How does a small protein hold on to a surface that is mostly grease? The site here, on carbon monoxide dehydrogenase subunit G from Tsukamurella, is a helical stretch rich in leucine, valine and alanine, bordered by loops and charged side chains. Nonpolar groups reward a close fit, while any polar group buried among them needs a partner to replace the water it loses.

The target sequence: MRITTTVTVAAPRTAVFAAFADIENAPARMSGIESVDFVSDVRTGLGTRWRETRRMYGRAATEEMEITAFDAPSGYTVEADGPGVRYRTEFRFEDDGAGTRVTMTFGGEPTTTVSRILAVLTKPLAGSVRKAVEADLADMKRYLERPGS

The starting design, a 74-residue minibinder: QSLAEQFLELLMGFLGMPLYAYAYDDDDDDDDDEAMVKLVDELWSIAVAAVQSPDFNPEETAKKLAKKFLEAQQ

A model of the two together, with the target as the first chain:
């Protein structure tokens, strides 16, 4: 599955990039993230590693994430290896007038026979997954566009 | 981490997507949402029982779960 979505944020690119790359504060800003627990000593930038927990209907899902590319203020890449799946999320930040255009590309690649079979559970919901990703981006847009930000 | 724990973690990630998607899909009525939650609970129960079996086979279990999910979706 590969999802690409874009949002425009009414804030300078450096501020938008800094807010997205601020992993420690993501749970306070994005309703989809319950908690983050850092594995690395660094809290942002290349090689930052954390466990990210999302809760859905009383069930917790936790993935270990790593920033594998970091080019402030233009973009960064997050990769995660779960059992049998390799996830990659790419963020790009481009000036758009006085604001910023944020493009997010998300992909999950099953790496085992078990995970390829289980991926069928996600196939009929691709459009709804896009809506969920858009909600995460809307949370960050709301945060960055709030008065006094 | 045991094979059972790895399988259940993987399954939780995949089961979370359907539940998450229904929360954001305003075209569904309440009956459809309840049916999906019950299906996810049933699939989870099947998986928990399967990983406790001395004959546990992840591939066969995954096929059973996928078949049951697809049959419910028509």

All structures and binding outcomes here are computed, and none is measured. Each mutant is compared with its parent, the best design so far. Mutated residues belong to the binder, and the residues they touch belong to the target.

Phe14, in the binder's first helix, nestles among the target's Val85, Ser115, Leu118, Ala119, Leu121 and Thr122. Trp44, in the second, rests on Arg59. How do Phe14 to Tyr and Trp44 to Glu affect recognition? Predicted recognition suffers badly, and no reliable pose emerges. Both mutations add polarity at packing positions, so either could be responsible.

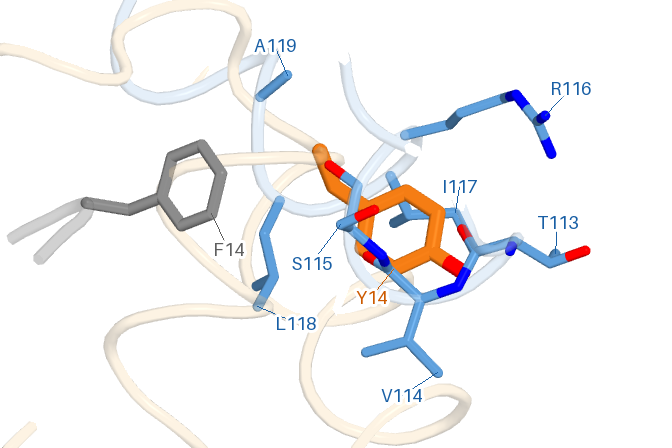
Phe14 to Tyr near the target's Ser115, Leu118 and Ala119, overlaid on the parent's pose, with the old side chain gray, the new one orange and target residues blue. Only one of the repeated predictions is pictured each time, with dashes for its possible hydrogen bonds; the text follows the consensus of the predictions, so the two can differ.

Also in the first helix, Gln6 grazes the target's Pro83 and Ala21 sits against Ser128. Is Gln6 to Phe with Ala21 to Val an upgrade or a downgrade? A steep predicted downgrade, with the binder's placement uncertain. Branched valine may fit poorly in alanine's space, though the new ring could also interfere.

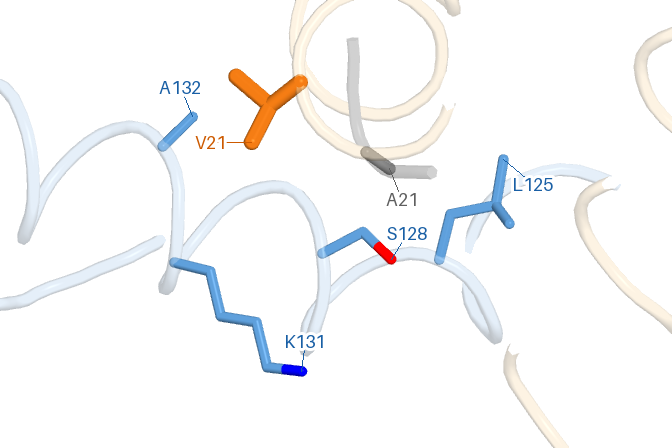
Ala21 to Val beside the target's Leu125, Ser128 and Ala132.

Leu10, a turn before Phe14, touches the target's Pro83, Ser115 and Leu118. Does Leu10 to Gln, with Trp44 to His over Arg59, gain or lose affinity? It loses a great deal in the prediction, and has no dependable pose. An amide plausibly suits this greasy patch less well than leucine, and histidine offers less surface than tryptophan.

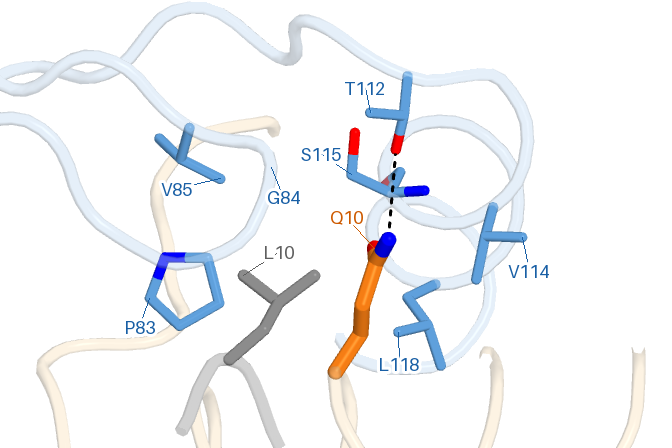
Leu10 to Gln near the target's Pro83, Ser115 and Leu118.

Phe7 leans on the target's Val114, just along from Phe14's seat around Leu118. Which way does binding move with Phe7 to Ile and Phe14 to Tyr? Predicted binding moves sharply downward, leaving the contacts unresolved. Position 7 may need a ring's reach, but the two mutations cannot be separated.

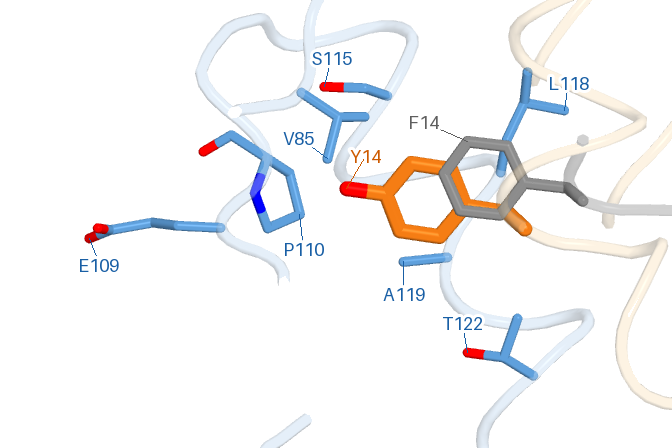
Phe14 to Tyr overlaid on the parent's pose, near the target's Val85, Leu118 and Thr122.

Gly16, in the first helix, brushes the target's Met56, while Leu70, in the third, lies on Val120. What do Gly16 to Asp and Leu70 to Phe do for recognition? Modelled recognition suffers severely, and the complex is poorly defined. Both add bulk, and there may be little room where glycine sits.

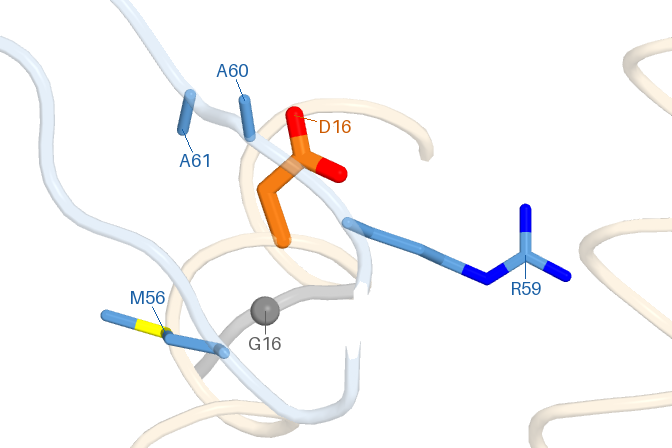
Gly16 to Asp overlaid on the parent's pose, near the target's Met56 and Arg59.

Like Gly16 at the target's Met56, the third helix's Leu65 only skims Leu118. Is Gly16 to Tyr with Leu65 to Glu a step up or down? A long step down in the prediction, without a trustworthy pose. Crowding at position 16 would fit again, although a charge replacing leucine could also disturb the binder's own packing.

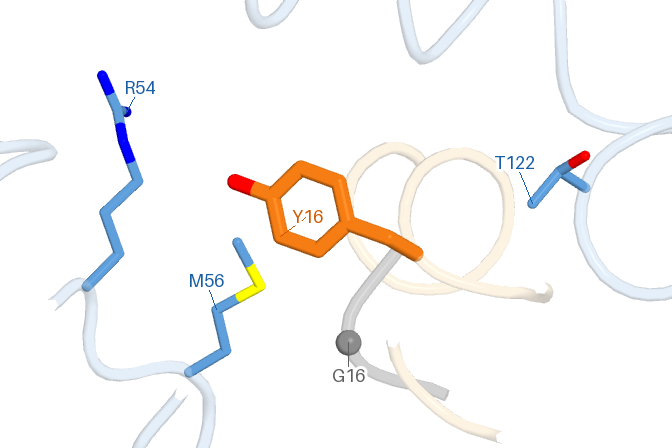
Gly16 to Tyr overlaid on the parent's pose, near the target's Arg54 and Met56.

Phe69, in the third helix, covers the target's Leu121 and Pro124, and Trp44 meets Arg59. Do Trp44 to Tyr and Phe69 to Trp raise or lower affinity? Computed affinity falls a long way, and no clear arrangement appears. Both positions stay aromatic, which suggests that ring size and shape matter at one or both.

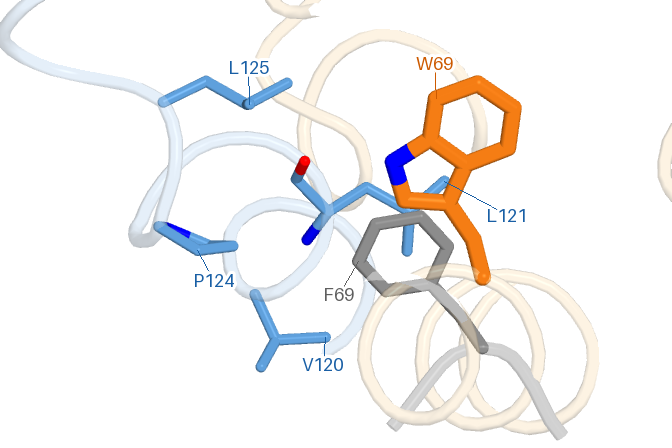
Phe69 to Trp overlaid on the parent's pose, beside the target's Leu121 and Pro124.

Where does binding go with Leu10 to Lys, in the target's Pro83 and Leu118 patch, and Trp44 to Arg, against Arg59? Far downward, the prediction says, with no settled position for the binder. Likely liabilities are a charge among nonpolar groups and one arginine facing another.

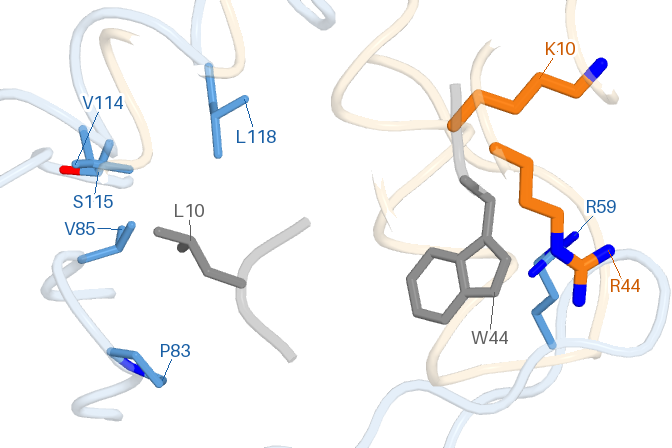
Leu10 to Lys and Trp44 to Arg overlaid on the parent's pose, with the target's Arg59, Pro83 and Leu118.

Asp25, in a binder loop, lightly touches the target's Ser128 and Lys131. How does recognition respond to Asp25 to Arg, paired with Phe14 to Tyr at Leu118? Predicted recognition suffers, though less drastically than in earlier mutants, and the pose is unreliable. Arginine might repel Lys131, but the tyrosine's share is unknown.

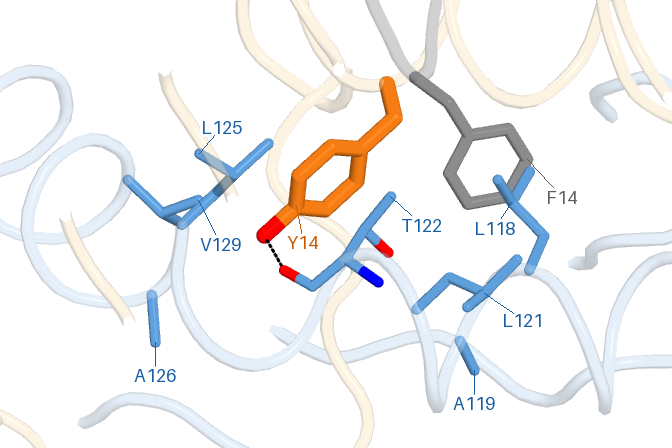
Phe14 to Tyr near the target's Leu118, Thr122 and Leu125.

In the third helix, Glu59 contacts the target's Thr113, and Phe69 lies over Leu121 and Pro124. Is Glu59 to Met with Phe69 to Ile an upgrade or a downgrade? A large computed downgrade, with no convincing complex. Both replacements for Phe69 accompany losses, hinting that its shape suits this surface, though neither is tested alone.

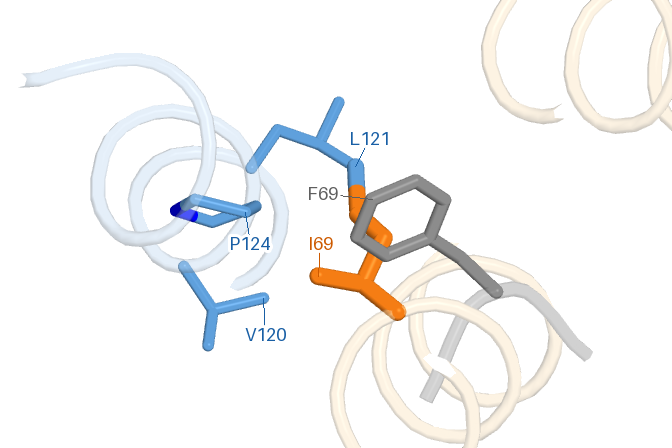
Phe69 to Ile beside the target's Val120, Leu121 and Pro124.

Leu15, in the first helix, meets the target's Leu121, and Gln6 is at the fringe of Pro83. Is affinity gained or lost with Gln6 to Leu and Leu15 to Met? Much predicted affinity is lost, along with any firm pose. The parent's contacts do not explain why such mild mutations cost so much.

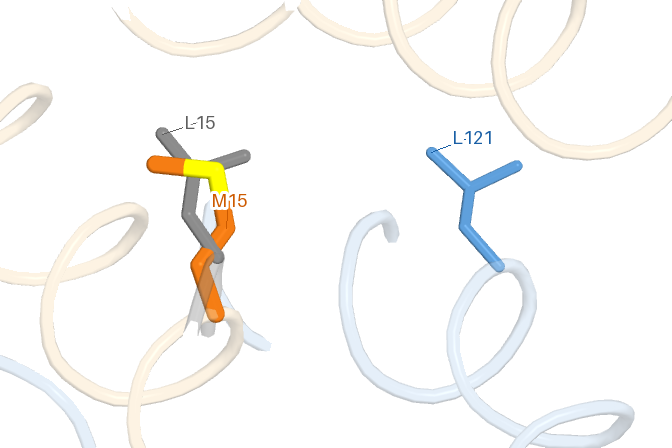
Leu15 to Met beside the target's Leu121.

Tyr20, in the first helix, spans the target's Met56 and Ala132, whereas Asp41, in the second, has no lasting target contact. Which direction does binding take with Tyr20 to Asp and Asp41 to Glu? Steeply downward in the prediction, with the placement in doubt. The lost ring is the likelier cause, since short, charged aspartate can hardly cover the same surface.

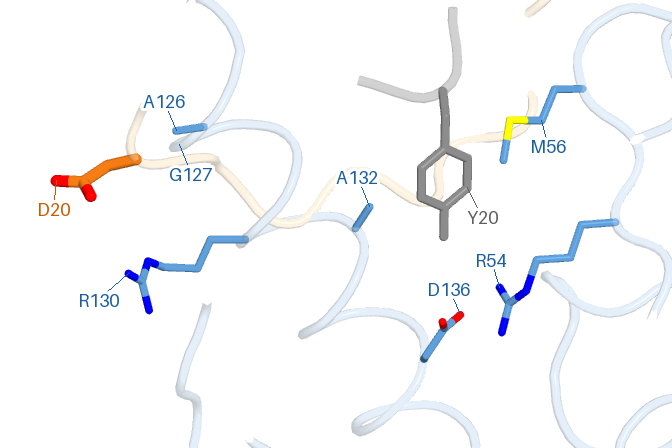
Tyr20 to Asp overlaid on the parent's pose, near the target's Met56, Ala132 and Asp136.

Met12, in the first helix, rests on the target's Arg59, and Leu10 on Pro83, Ser115 and Leu118. What do Leu10 to Ile and Met12 to Ser mean for recognition? Predicted recognition improves, and this mutant becomes the parent. Ile10 contacts the target's Pro83, Gly84, Val114 and Ser115, while Ser12 makes no persistent contact. The binder's Glu9 now reaches Pro83, and its Leu65 settles on Leu118. Unlike glutamine or lysine, isoleucine keeps position 10 nonpolar and may simply fit better, although the serine could contribute.

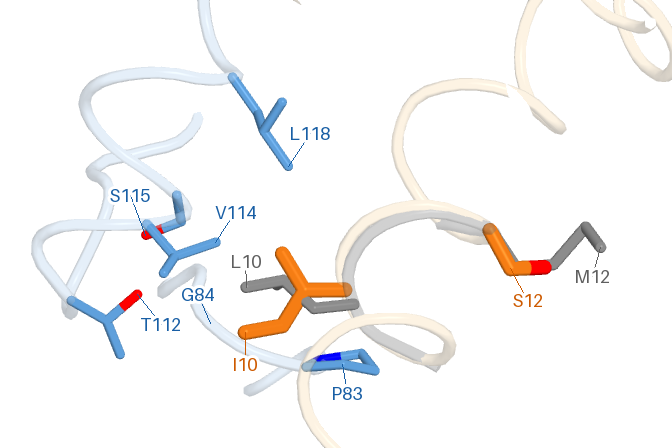
Leu10 to Ile and Met12 to Ser, with the parent laid onto the mutant's pose and the target's Pro83, Gly84, Val114 and Ser115 drawn.

In the third helix, Lys64 has no regular target contact, and Ala66 just grazes the target's Ile117, Val120 and Leu121. Is Lys64 to Glu with Ala66 to Arg a step up or down? A predicted step up, and both mutations carry forward. Glu64 stays off the target, but Arg66 lies along Val120 and Pro124 and hydrogen-bonds to the Val120 backbone. The binder's Phe7 and Ile10 pick up Leu118, while a few contacts fade, including Glu59's with Thr113. A long, flexible side chain may cover surface that alanine cannot reach.

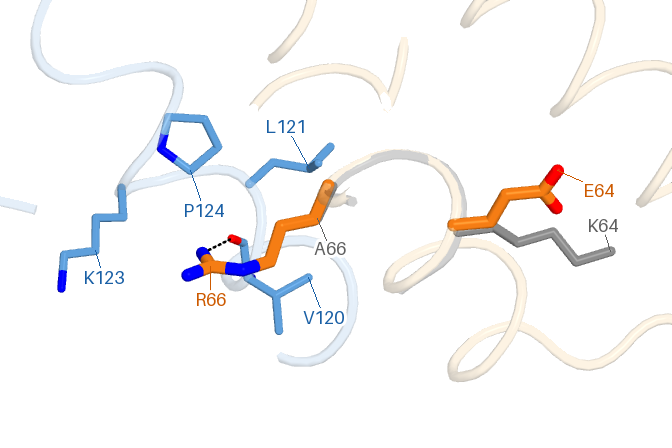
Ala66 to Arg and Lys64 to Glu, with the parent laid onto the mutant's pose and the target's Val120 and Pro124 drawn.

Phe14 now touches the target's Val85, Leu118, Ala119 and Leu125. Gln73, near the binder's end, rests on Pro124 and hydrogen-bonds to its backbone. Do Phe14 to Tyr and Gln73 to Met gain or lose affinity? They lose predicted affinity, so the parent stays. Tyr14 contacts the target's Val85, Leu118 and Thr122 and hydrogen-bonds to the Ser115 backbone, but Met73 lets go of the target. The binder's Tyr22 and Ala23 also lose backbone hydrogen bonds to Tyr57. These losses may outweigh the new bond.

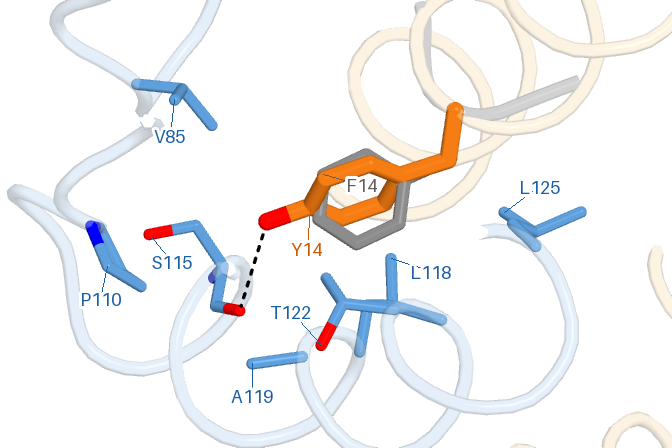
Phe14 to Tyr among the target's Val85, Ser115, Leu118 and Thr122.

Phe7 lies on the target's Val114 and Leu118, and Arg66 on Val120 and Pro124, with its bond to the Val120 backbone. Which way does binding move with Phe7 to Tyr and Arg66 to Glu? Upward in the prediction, making this the new parent. Both residues keep their packing partners, though the hydrogen bond disappears. Position 66 therefore seems not to need that bond or a positive charge. Glutamate might suit the target's nearby Lys123, but no salt bridge appears, and the contacts leave the gain unexplained.

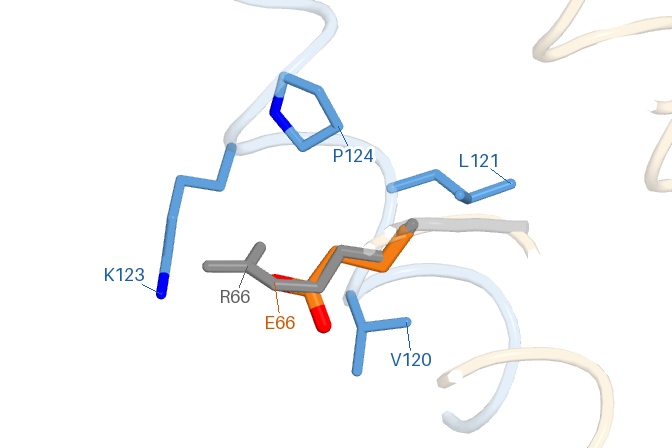
Arg66 to Glu near the target's Val120, Lys123 and Pro124.

Tyr22, in the first helix, leans on the target's Lys131 and makes a backbone hydrogen bond to Tyr57. Phe14 still sits against Val85, Leu118, Ala119 and Leu125. How do Phe14 to Tyr and Tyr22 to Ala affect recognition? Modelled recognition improves, and both are kept. Tyr14 hydrogen-bonds to the target's Ser115 backbone and touches Leu118, Thr122 and Leu125. Ala22 retains the backbone bond and tucks against Tyr57. The binder's Tyr24 gains Arg55 and its Asp28 forms a salt bridge with Lys131, while Asp25 leaves Lys131 and Asp33 leaves Tyr57. Removing the ring at position 22 may let this region resettle. Since Tyr14 also appears in losing mutants, its value seems to depend on the surrounding sequence.

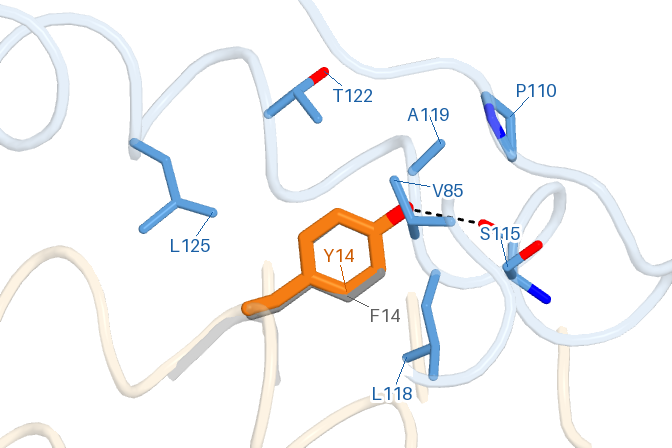
Phe14 to Tyr beside the target's Ser115, Leu118, Thr122 and Leu125.

Leu3, near the binder's start, hardly meets the target's Val114, while Ala62, in the third helix, presses against Ile117 and Leu118. Is Leu3 to Trp with Ala62 to Leu an upgrade or a downgrade? A major predicted downgrade, with no credible pose. Leucine may wedge apart helices that alanine lets approach, though the tryptophan could also intrude.

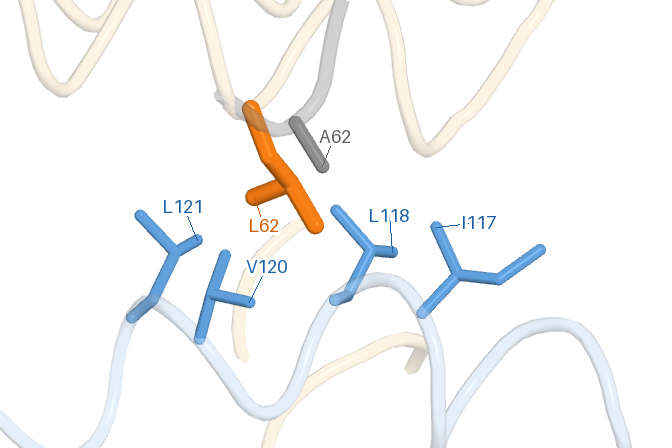
Ala62 to Leu overlaid on the parent's pose, near the target's Ile117 and Leu118.

Glu9, in the first helix, rests on the target's Pro83, and Glu66 on Val120 and Pro124. Do Glu9 to Lys and Glu66 to Phe raise or lower affinity? Computed affinity drops heavily, and the binder's position becomes uncertain. A rigid ring may fit poorly where flexible arginine and glutamate are accommodated, or the charge reversal at position 9 may be the trouble.

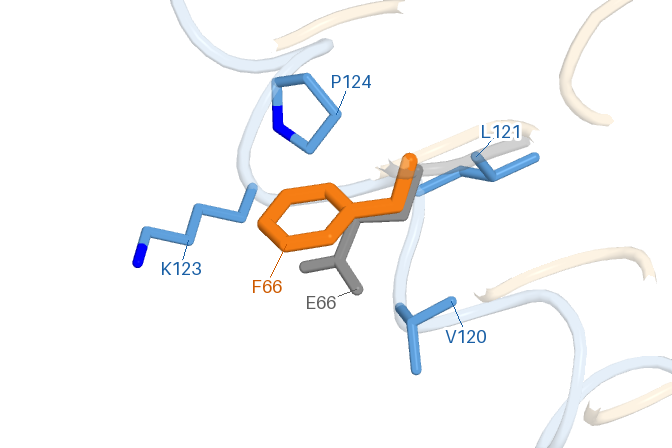
Glu66 to Phe overlaid on the parent's pose, near the target's Val120 and Pro124.

The best design overall is the mutant that adds Tyr14 and Ala22, carrying Tyr7, Ile10, Ser12, Glu64 and Glu66 from its parents. It is predicted to bind far better than the start, with a confidently modelled interface.

Its sequence: QSLAEQYLEILSGYLGMPLYAAAYDDDDDDDDDEAMVKLVDELWSIAVAAVQSPDFNPEETAKELEKKFLEAQQ

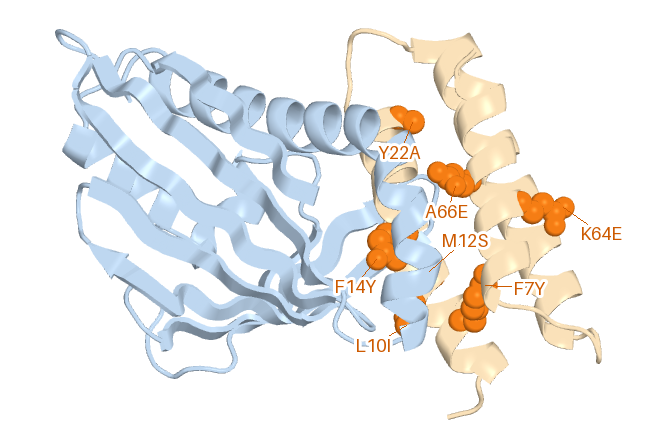
The final complex, with the target pale blue, the binder pale orange and side chains that differ from the start as orange spheres.

So what does this target want? Mutations come in pairs, so each preference is an inference, but the predictions favor close nonpolar packing around the target's Val114, Leu118 and Leu125. The binder supplies it with an aromatic ring at position 7, isoleucine at 10 and a ring at 14, where a tyrosine hydroxyl can bond to the Ser115 backbone.

Further along, the predictions favor keeping the binder's Tyr20, which ends up on the target's Met56 and Ala132 and hydrogen-bonds to Arg54 and Asp136. They favor small residues at 16, 21 and 22, a backbone bond to the target's Tyr57, and the binder's Asp28 paired with Lys131. The third helix does best with Ala62 against the target's Ile117 and Leu118, and with a flexible polar residue at 66, Phe69 and Gln73 around Pro124.

The predictions argue against polar or charged side chains at position 10, extra bulk at 16, 21 or 62, a ring at 66, and replacing the binder's Tyr20, Trp44 or Phe69. Added grease alone is no dependable gain here: the favored designs match its shape and give polar groups at the interface a partner or access to water.